# Designing a Nanobody Interface for an Acyl Carrier Protein

Target, an acyl carrier protein from Actinomycetes (possibly one domain of it): MPVQEQDISRIWADIIGIPEADIHTNFFDLGGHSLQLMEVVARLNEQLGIDVDVLALMEYPTVAEFTSHWNERDQA

Binder, the starting nanobody: QVQLVESGGGLVQAGGSLRLSCAASGYGFRVLVMGWFRQAPGKEREGVAAMDWVSGRPLYADSVKGRFTISRDKGKNTVYLQMDSLKPEDTATYYCAAIVLFRSGRSTLQWGQGTQVTVSS

Structure prediction before any mutation:
Amino acid sequence: MPVQEQDISRIWADIIGIPEADIHTNFFDLGGHSLQLMEVVARLNEQLGIDVDVLALMEYPTVAEFTSHWNERDQA
Amino acid sequence: QVQLVESGGGLVQAGGSLRLSCAASGYGFRVLVMGWFRQAPGKEREGVAAMDWVSGRPLYADSVKGRFTISRDKGKNTVYLQMDSLKPEDTATYYCAAIVLFRSGRSTLQWGQGTQVTVSS
């Protein structure tokens, strides 16, 4: 299932506690930490109906990178 | 297949201590991270502490630093949370969480059922 960058960005911003999560900034550079990353995974699974591979999220750690990676996997 | 089994919750007076345990059981997986989350009534679930399973490096939410200690028994796939100097605002359902890697190569977040911690004044 394709996902939208703005949906992911909103989830990141809410969990990190910032007004906006720039889609080209690394999750950890936005102020996120590993505990919040686990919460991101939980919320992505629950709210967007996706089944996040956690290692892929760590390998593609910006909203833009993760979204592109996720959406391209569905085209195979 | 993995199950997270929690224990150690209860009722305690402010200033007291509790120790939570959570064991990951099953087969066909490796633990990458284990940790603890909590949710009080009417509030969003929040992270409390987590541990990288290989390095043993802990991470804590600011609200619990200096009071809570996460530890592990790596051989038993068991994580612990020592909660000292407990305050009424620590009252919540505490959930064990783990990132696991299955033999298939997939990594997923797994949750326990939760254990209640109630801190009275």

Residues were numbered sequentially along each chain, not by an antibody scheme. Acyl carrier proteins hold growing acyl chains on a cofactor attached to a conserved serine, here target Ser34.

The site combined a greasy helical surface (target Leu35, Leu37, Met38, Val41, Ala42, Val54 and Leu55) with a polar rim that included target Glu39, Arg43, Glu46, Asp51 and Asp53. In the starting model, binder Val33, Ile99 and Leu109 packed against the greasy part, and Leu59 lay against target His33, Ser34 and Leu35. Framework residues Glu44 and Arg45 formed salt bridges with target Arg43 and with Glu39 and Glu46. In CDR3, Arg106 paired with target Asp51, while Ser107 hydrogen-bonded around Asp53 to Leu55.

Every structure and binding effect described here was computed, and only experiments could confirm them. Each mutant was compared with the parent sequence, meaning the best design so far.

## p.Ala98Asn/p.Ser107Arg/p.Leu109Tyr

Bottom line on p.Ala98Asn/p.Ser107Arg/p.Leu109Tyr: much poorer predicted binding, so the parent sequence was kept. All three positions lie in CDR3. Ala98 had only grazed target Met38, Ser107 had hydrogen-bonded to Asp53, Val54 and Leu55, and Leu109 had packed on Met38, Val41 and Ala42. The mutant had no reliable modelled placement, so its new contacts are unknown. The added bulk may have been hard to accommodate, but the three mutations were not separated.

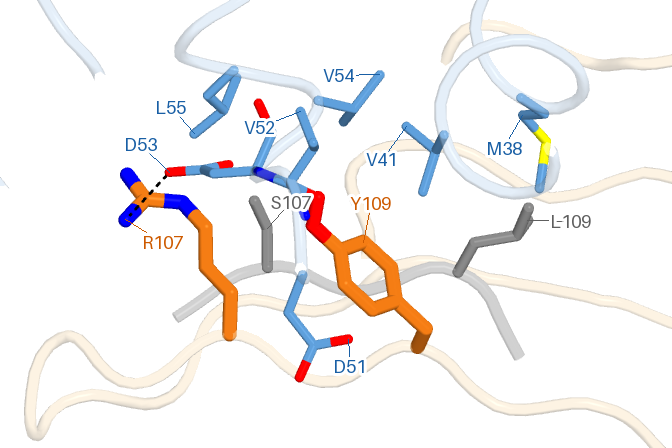
Close-up of p.Ser107Arg and p.Leu109Tyr, with the old side chains gray, the new ones orange, and target residues Met38, Val41 and Asp51 to Leu55 blue. Each close-up shows one of several predicted models, with close polar atoms joined by dashes; the text follows the consensus of the predictions, so the two can differ.

## p.Ala50Phe

Taken on its own, p.Ala50Phe appeared to disfavor predicted binding strongly, and it was not carried forward. Ala50, in CDR2, had lightly touched target Leu35 and Met38. The mutant could not be placed with confidence. Phenylalanine is far larger than alanine, so crowding is a plausible cause.

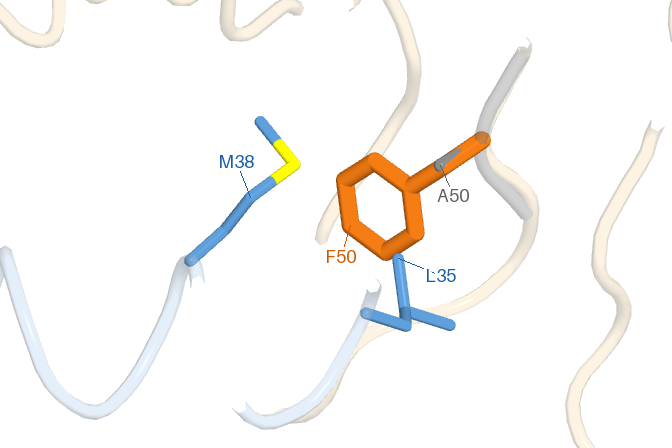
Close-up of p.Ala50Phe laid onto the earlier pose, near target Leu35 and Met38.

## p.Leu101Phe/p.Arg106Lys/p.Leu109Phe

p.Leu101Phe/p.Arg106Lys/p.Leu109Phe, when placed in the parent sequence, shifted predicted binding to the target strongly in the unfavorable direction. The parent sequence stood. In CDR3, Leu101 had brushed target Leu55, Arg106 had formed a salt bridge with Asp51, and Leu109 had packed on Met38, Val41 and Ala42. No dependable pose emerged for the mutant. Two leucines had become bulkier aromatic residues, which may have fitted poorly, though the blame cannot be assigned to either.

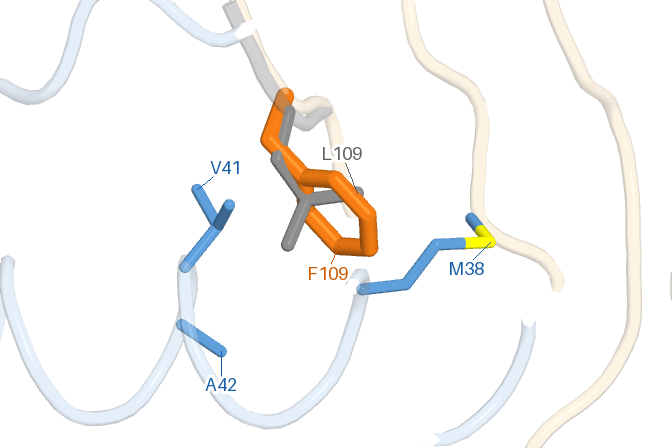
Close-up of p.Leu109Phe laid onto the earlier pose, near target Met38, Val41 and Ala42.

## p.Leu59Tyr/p.Ser107Asp/p.Leu109Ile

p.Leu59Tyr/p.Ser107Asp/p.Leu109Ile was predicted to render the binder far less potent at binding the target than the parent sequence, which was retained. CDR2 Leu59 had packed on target His33, Ser34 and Leu35; Ser107 and Leu109 had made the CDR3 contacts described above. The mutant's own contacts could not be modelled reliably. One possible contributor was the negative charge of Asp107 close to target Asp53, but the mutations were tested only together.

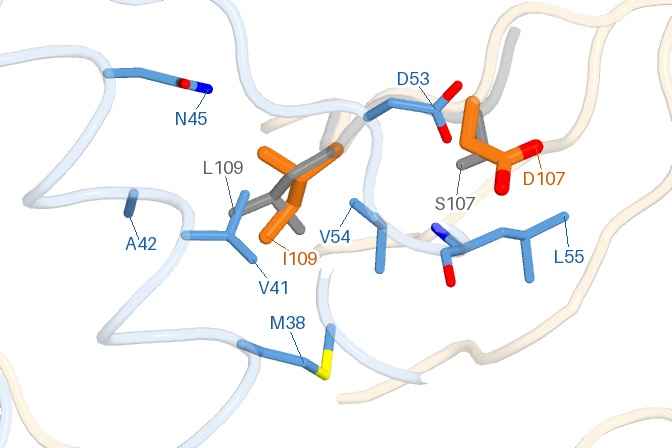
Close-up of p.Ser107Asp and p.Leu109Ile laid onto the earlier pose, near target Met38, Val41, Ala42, Asn45 and Asp53 to Leu55.

## p.Ala50Ile

The model said p.Ala50Ile sharply weakened the interface with the target, and the mutation was dropped. As before, the alanine had only skimmed target Leu35 and Met38, and the replacement left no trustworthy pose. Isoleucine is nonpolar like its neighbors, so size again seems a likelier problem than polarity.

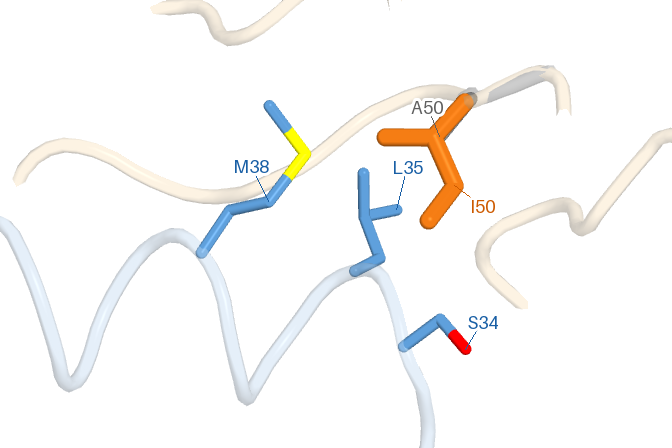
Close-up of p.Ala50Ile laid onto the earlier pose, near target Ser34, Leu35 and Met38.

## p.Ser107Ala

With p.Ser107Ala, the binder was expected to bind much more tightly, and the mutant became the new parent sequence. The serine side chain's hydrogen bonds to target Asp53 and to the backbone of Val54 and Leu55 disappeared. The backbone-to-backbone bond with Val54 and the packing on Leu55 remained, and the binder's backbone at 107 now also bonded to Asp53. Elsewhere, Phe37 lost its packing on target Leu35, and Arg45 its salt bridge with Glu46. These contacts do not explain so large a gain.

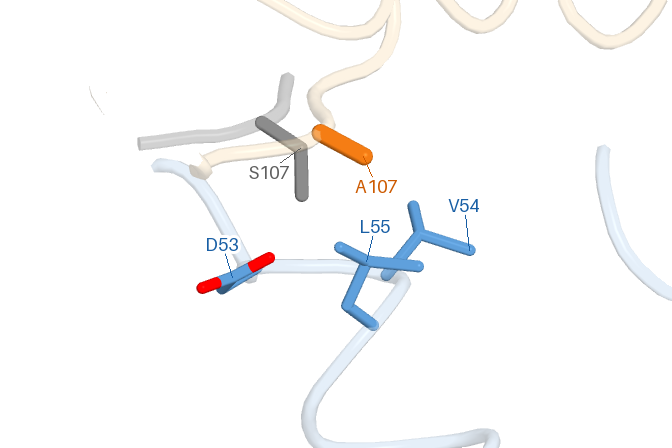
Close-up of p.Ser107Ala, with target Asp53, Val54 and Leu55.

## p.Val33Ile

Bottom line on p.Val33Ile: improved predicted binding, and the mutation joined p.Ser107Ala in the parent sequence. In CDR1, Val33 had packed on target Met38; Ile33 kept that contact and reached Ser34 too. The slightly longer nonpolar side chain probably covered more of the surface.

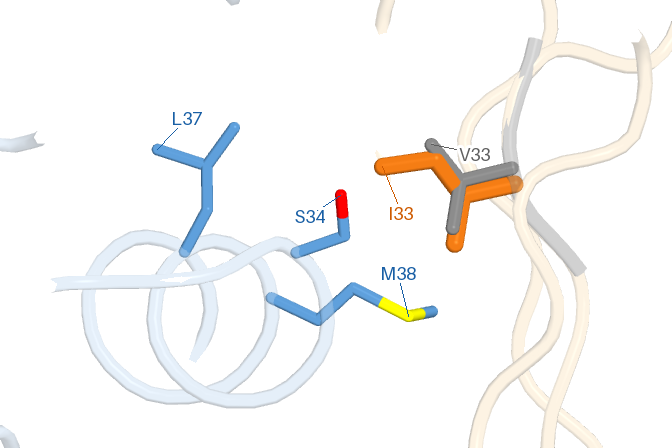
Close-up of p.Val33Ile, with target Ser34, Leu37 and Met38.

## p.Trp53Phe

Taken on its own, p.Trp53Phe appeared to disfavor predicted binding, so tryptophan was kept. This CDR2 residue had no steady contact with the target before or after the change. The contacts therefore give no reason for the loss.

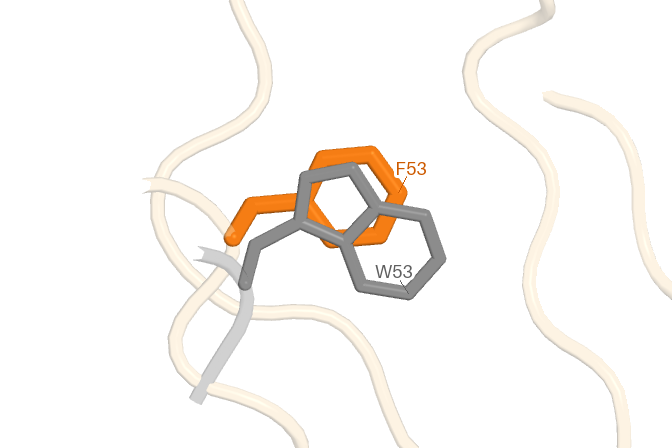
Close-up of p.Trp53Phe, with no target residue close enough to be drawn.

## p.Gly56Asn/p.Arg57Glu/p.Ala107Ser

p.Gly56Asn/p.Arg57Glu/p.Ala107Ser, when placed in the parent sequence, unfavorably shifted predicted binding to the target. None of it was carried forward. CDR2 positions 56 and 57 made no steady target contact in either design. Ser107 regained its side-chain hydrogen bonds to target Asp53 and the backbone of Val54 and Leu55. Binder Asp52 also gained a hydrogen bond to Ser34, and Leu101 packed on Leu55. More contacts did not bring a better prediction, and the responsible mutation was not isolated.

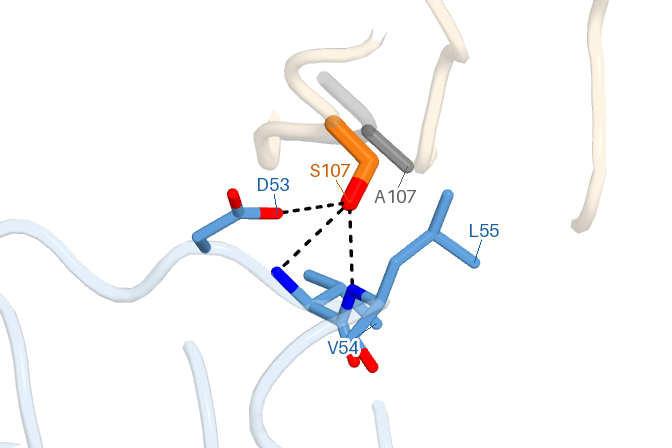
Close-up of p.Ala107Ser, with target Asp53, Val54 and Leu55.

## p.Ala107Trp

p.Ala107Trp was predicted to render the binder far less potent at binding the target than the parent sequence, which was kept. Ala107 had held target Asp53 and Val54 through its backbone while packing on Leu55. With tryptophan there, the model found no convincing placement. The very large ring system was probably too bulky for this close contact.

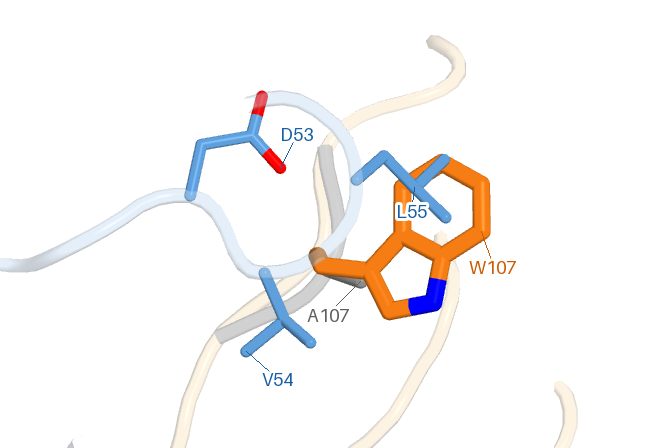
Close-up of p.Ala107Trp laid onto the earlier pose, near target Asp53, Val54 and Leu55.

## p.Arg106Lys

The model said p.Arg106Lys left the interface with the target about as strong as before, and the parent sequence was unchanged. In this CDR3 position, arginine had hydrogen-bonded to the backbone of target Asp51 and packed on Asp53. Lysine kept only the packing. The lost hydrogen bond apparently carried little net weight.

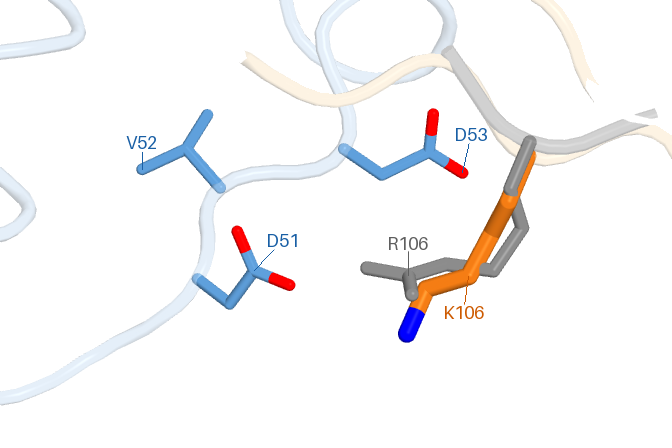
Close-up of p.Arg106Lys, with target Asp51, Val52 and Asp53.

## p.Gly56Asp/p.Pro58Ala/p.Gly105Met

With p.Gly56Asp/p.Pro58Ala/p.Gly105Met, the binder was expected to bind more tightly, and all three mutations entered the parent sequence. CDR2 positions 56 and 58 still made no steady target contact, and CDR3 position 105 touched target Asp53 and Leu55 only lightly before and after. Elsewhere, Asp52 now hydrogen-bonded to target Ser34, and Leu101 packed on Leu55. The same two gains had accompanied a poorer prediction in p.Gly56Asn/p.Arg57Glu/p.Ala107Ser, so they cannot fully explain this one. No single mutation can be credited.

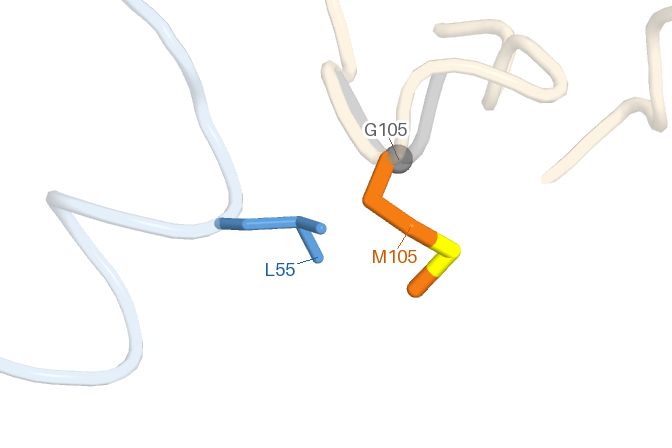
Close-up of p.Gly105Met, with target Leu55.

## p.Ala107Val

Bottom line on p.Ala107Val: much poorer predicted binding, and alanine stayed. The parent's backbone bonds to target Asp53 and Val54, and its packing on Leu55, gave way to a mutant without a reliable pose. Valine is nonpolar and only modestly larger than alanine, which suggests that space here was tight.

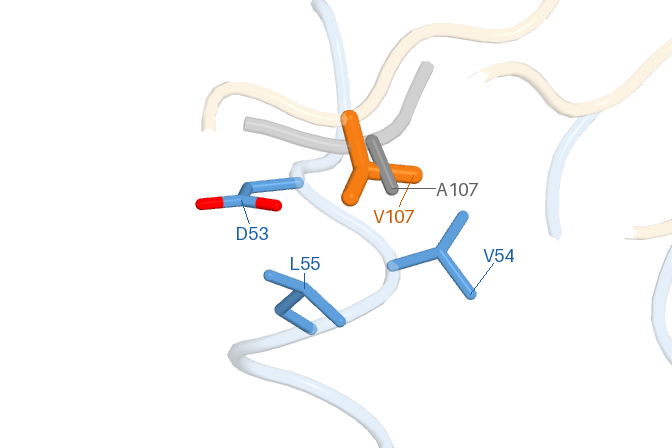
Close-up of p.Ala107Val laid onto the earlier pose, near target Asp53, Val54 and Leu55.

## p.Asp52Gly

Taken on its own, p.Asp52Gly appeared to disfavor predicted binding strongly, so the aspartate was retained. In CDR2, Asp52 had hydrogen-bonded to target Ser34. Glycine has no side chain to replace it and made no steady target contact. Loss of that polar link is the likeliest reason.

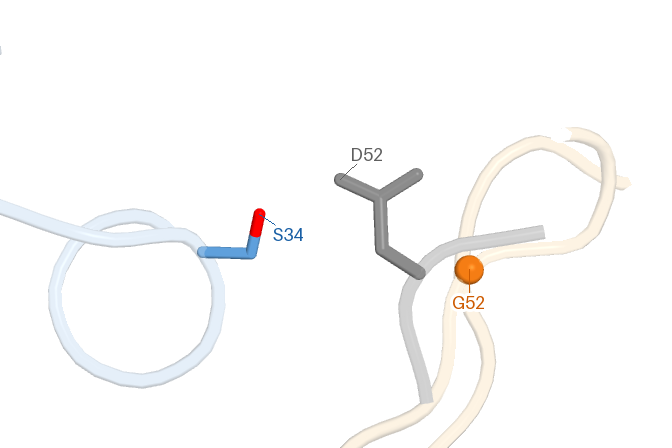
Close-up of p.Asp52Gly, with target Ser34.

## p.Arg106Ser

p.Arg106Ser, when placed in the parent sequence, left predicted binding to the target about where it was, and it was not adopted. Arg106 had formed a salt bridge with target Asp51 and packed on Asp53, but its positive charge also lay near target Arg73. Serine merely grazed Asp53 and Leu55. The lost attraction may have been offset by relief from the like charge.

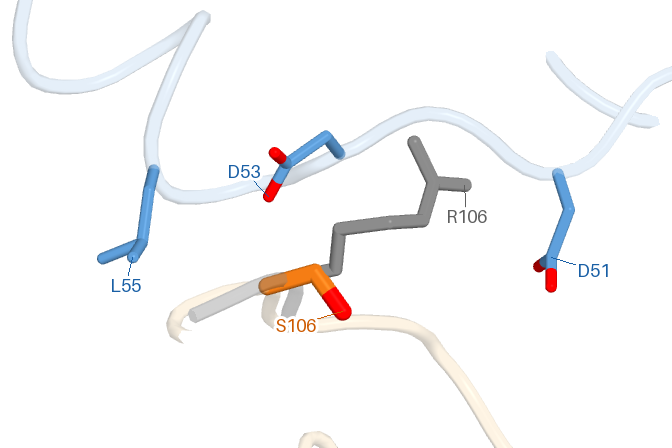
Close-up of p.Arg106Ser, with target Asp51, Asp53 and Leu55.

## p.Ala50Leu/p.Leu59Phe/p.Leu109Ile

p.Ala50Leu/p.Leu59Phe/p.Leu109Ile was predicted to render the binder far less potent at binding the target than the parent sequence, which remained in place. Ala50 had packed on target Leu35, Leu59 on His33, and Leu109 on Val41 and Ala42. The mutant yielded no dependable pose. Extra bulk at position 50 may have contributed, as the single mutations there suggested, but the other two changes were not isolated.

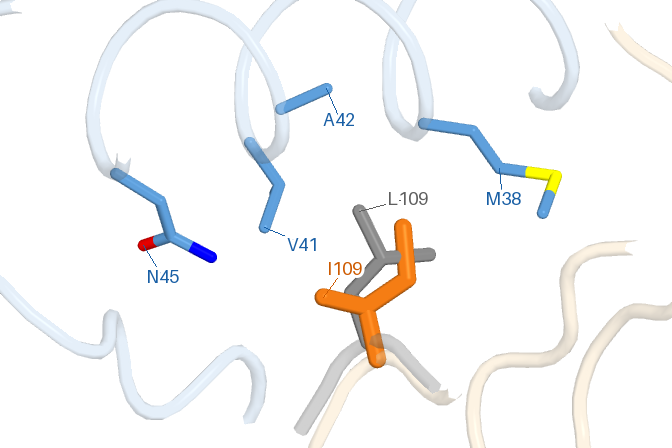
Close-up of p.Leu109Ile laid onto the earlier pose, near target Met38, Val41, Ala42 and Asn45.

## The overall best design

The best design was the parent sequence that emerged from p.Gly56Asp/p.Pro58Ala/p.Gly105Met. It also carried p.Val33Ile and p.Ser107Ala, and its predicted binding was far better than that of the starting nanobody.

Binder, the best design: QVQLVESGGGLVQAGGSLRLSCAASGYGFRVLIMGWFRQAPGKEREGVAAMDWVSDRALYADSVKGRFTISRDKGKNTVYLQMDSLKPEDTATYYCAAIVLFRSMRATLQWGQGTQVTVSS

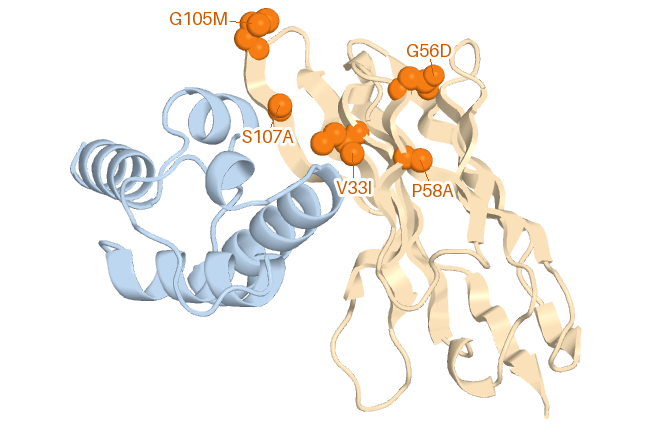
The whole final complex, with the target pale blue, the binder pale orange, and the side chains that differ from the start shown as orange spheres.

## What this target wants from a binder

The predictions favored a nonpolar core matched closely in size to the target's helical surface. At position 33, isoleucine was preferred to valine, reaching target Ser34 and Met38. Ile99 packed on Met38 and Val54, and Leu109 on Val41 and Ala42. Leucine is the safer choice at 59 and 109, although their replacements failed only in combinations.

Small residues were favored where space seemed short. Position 50 favored alanine: phenylalanine and isoleucine each did badly alone, and leucine did so in company. Position 107 also favored alanine, whose backbone bonded to target Asp53 and Val54. Valine and tryptophan were strongly disfavored there, and serine was inferior in the direct swap despite its additional hydrogen bonds.

Polar contacts had to be judged individually. Asp52, facing target Ser34, was worth keeping, whereas arginine, lysine and serine were about equivalent at 106, so a salt bridge to target Asp51 was no guarantee of a gain. Trp53 was favored over phenylalanine for reasons the contacts do not show. Asp56, Ala58 and Met105 are best treated as a set until tested separately.

The main things to avoid, on these predictions, are bulk at 50 or 107, loss of the aspartate at 52, and the assumption that more contacts always mean tighter binding.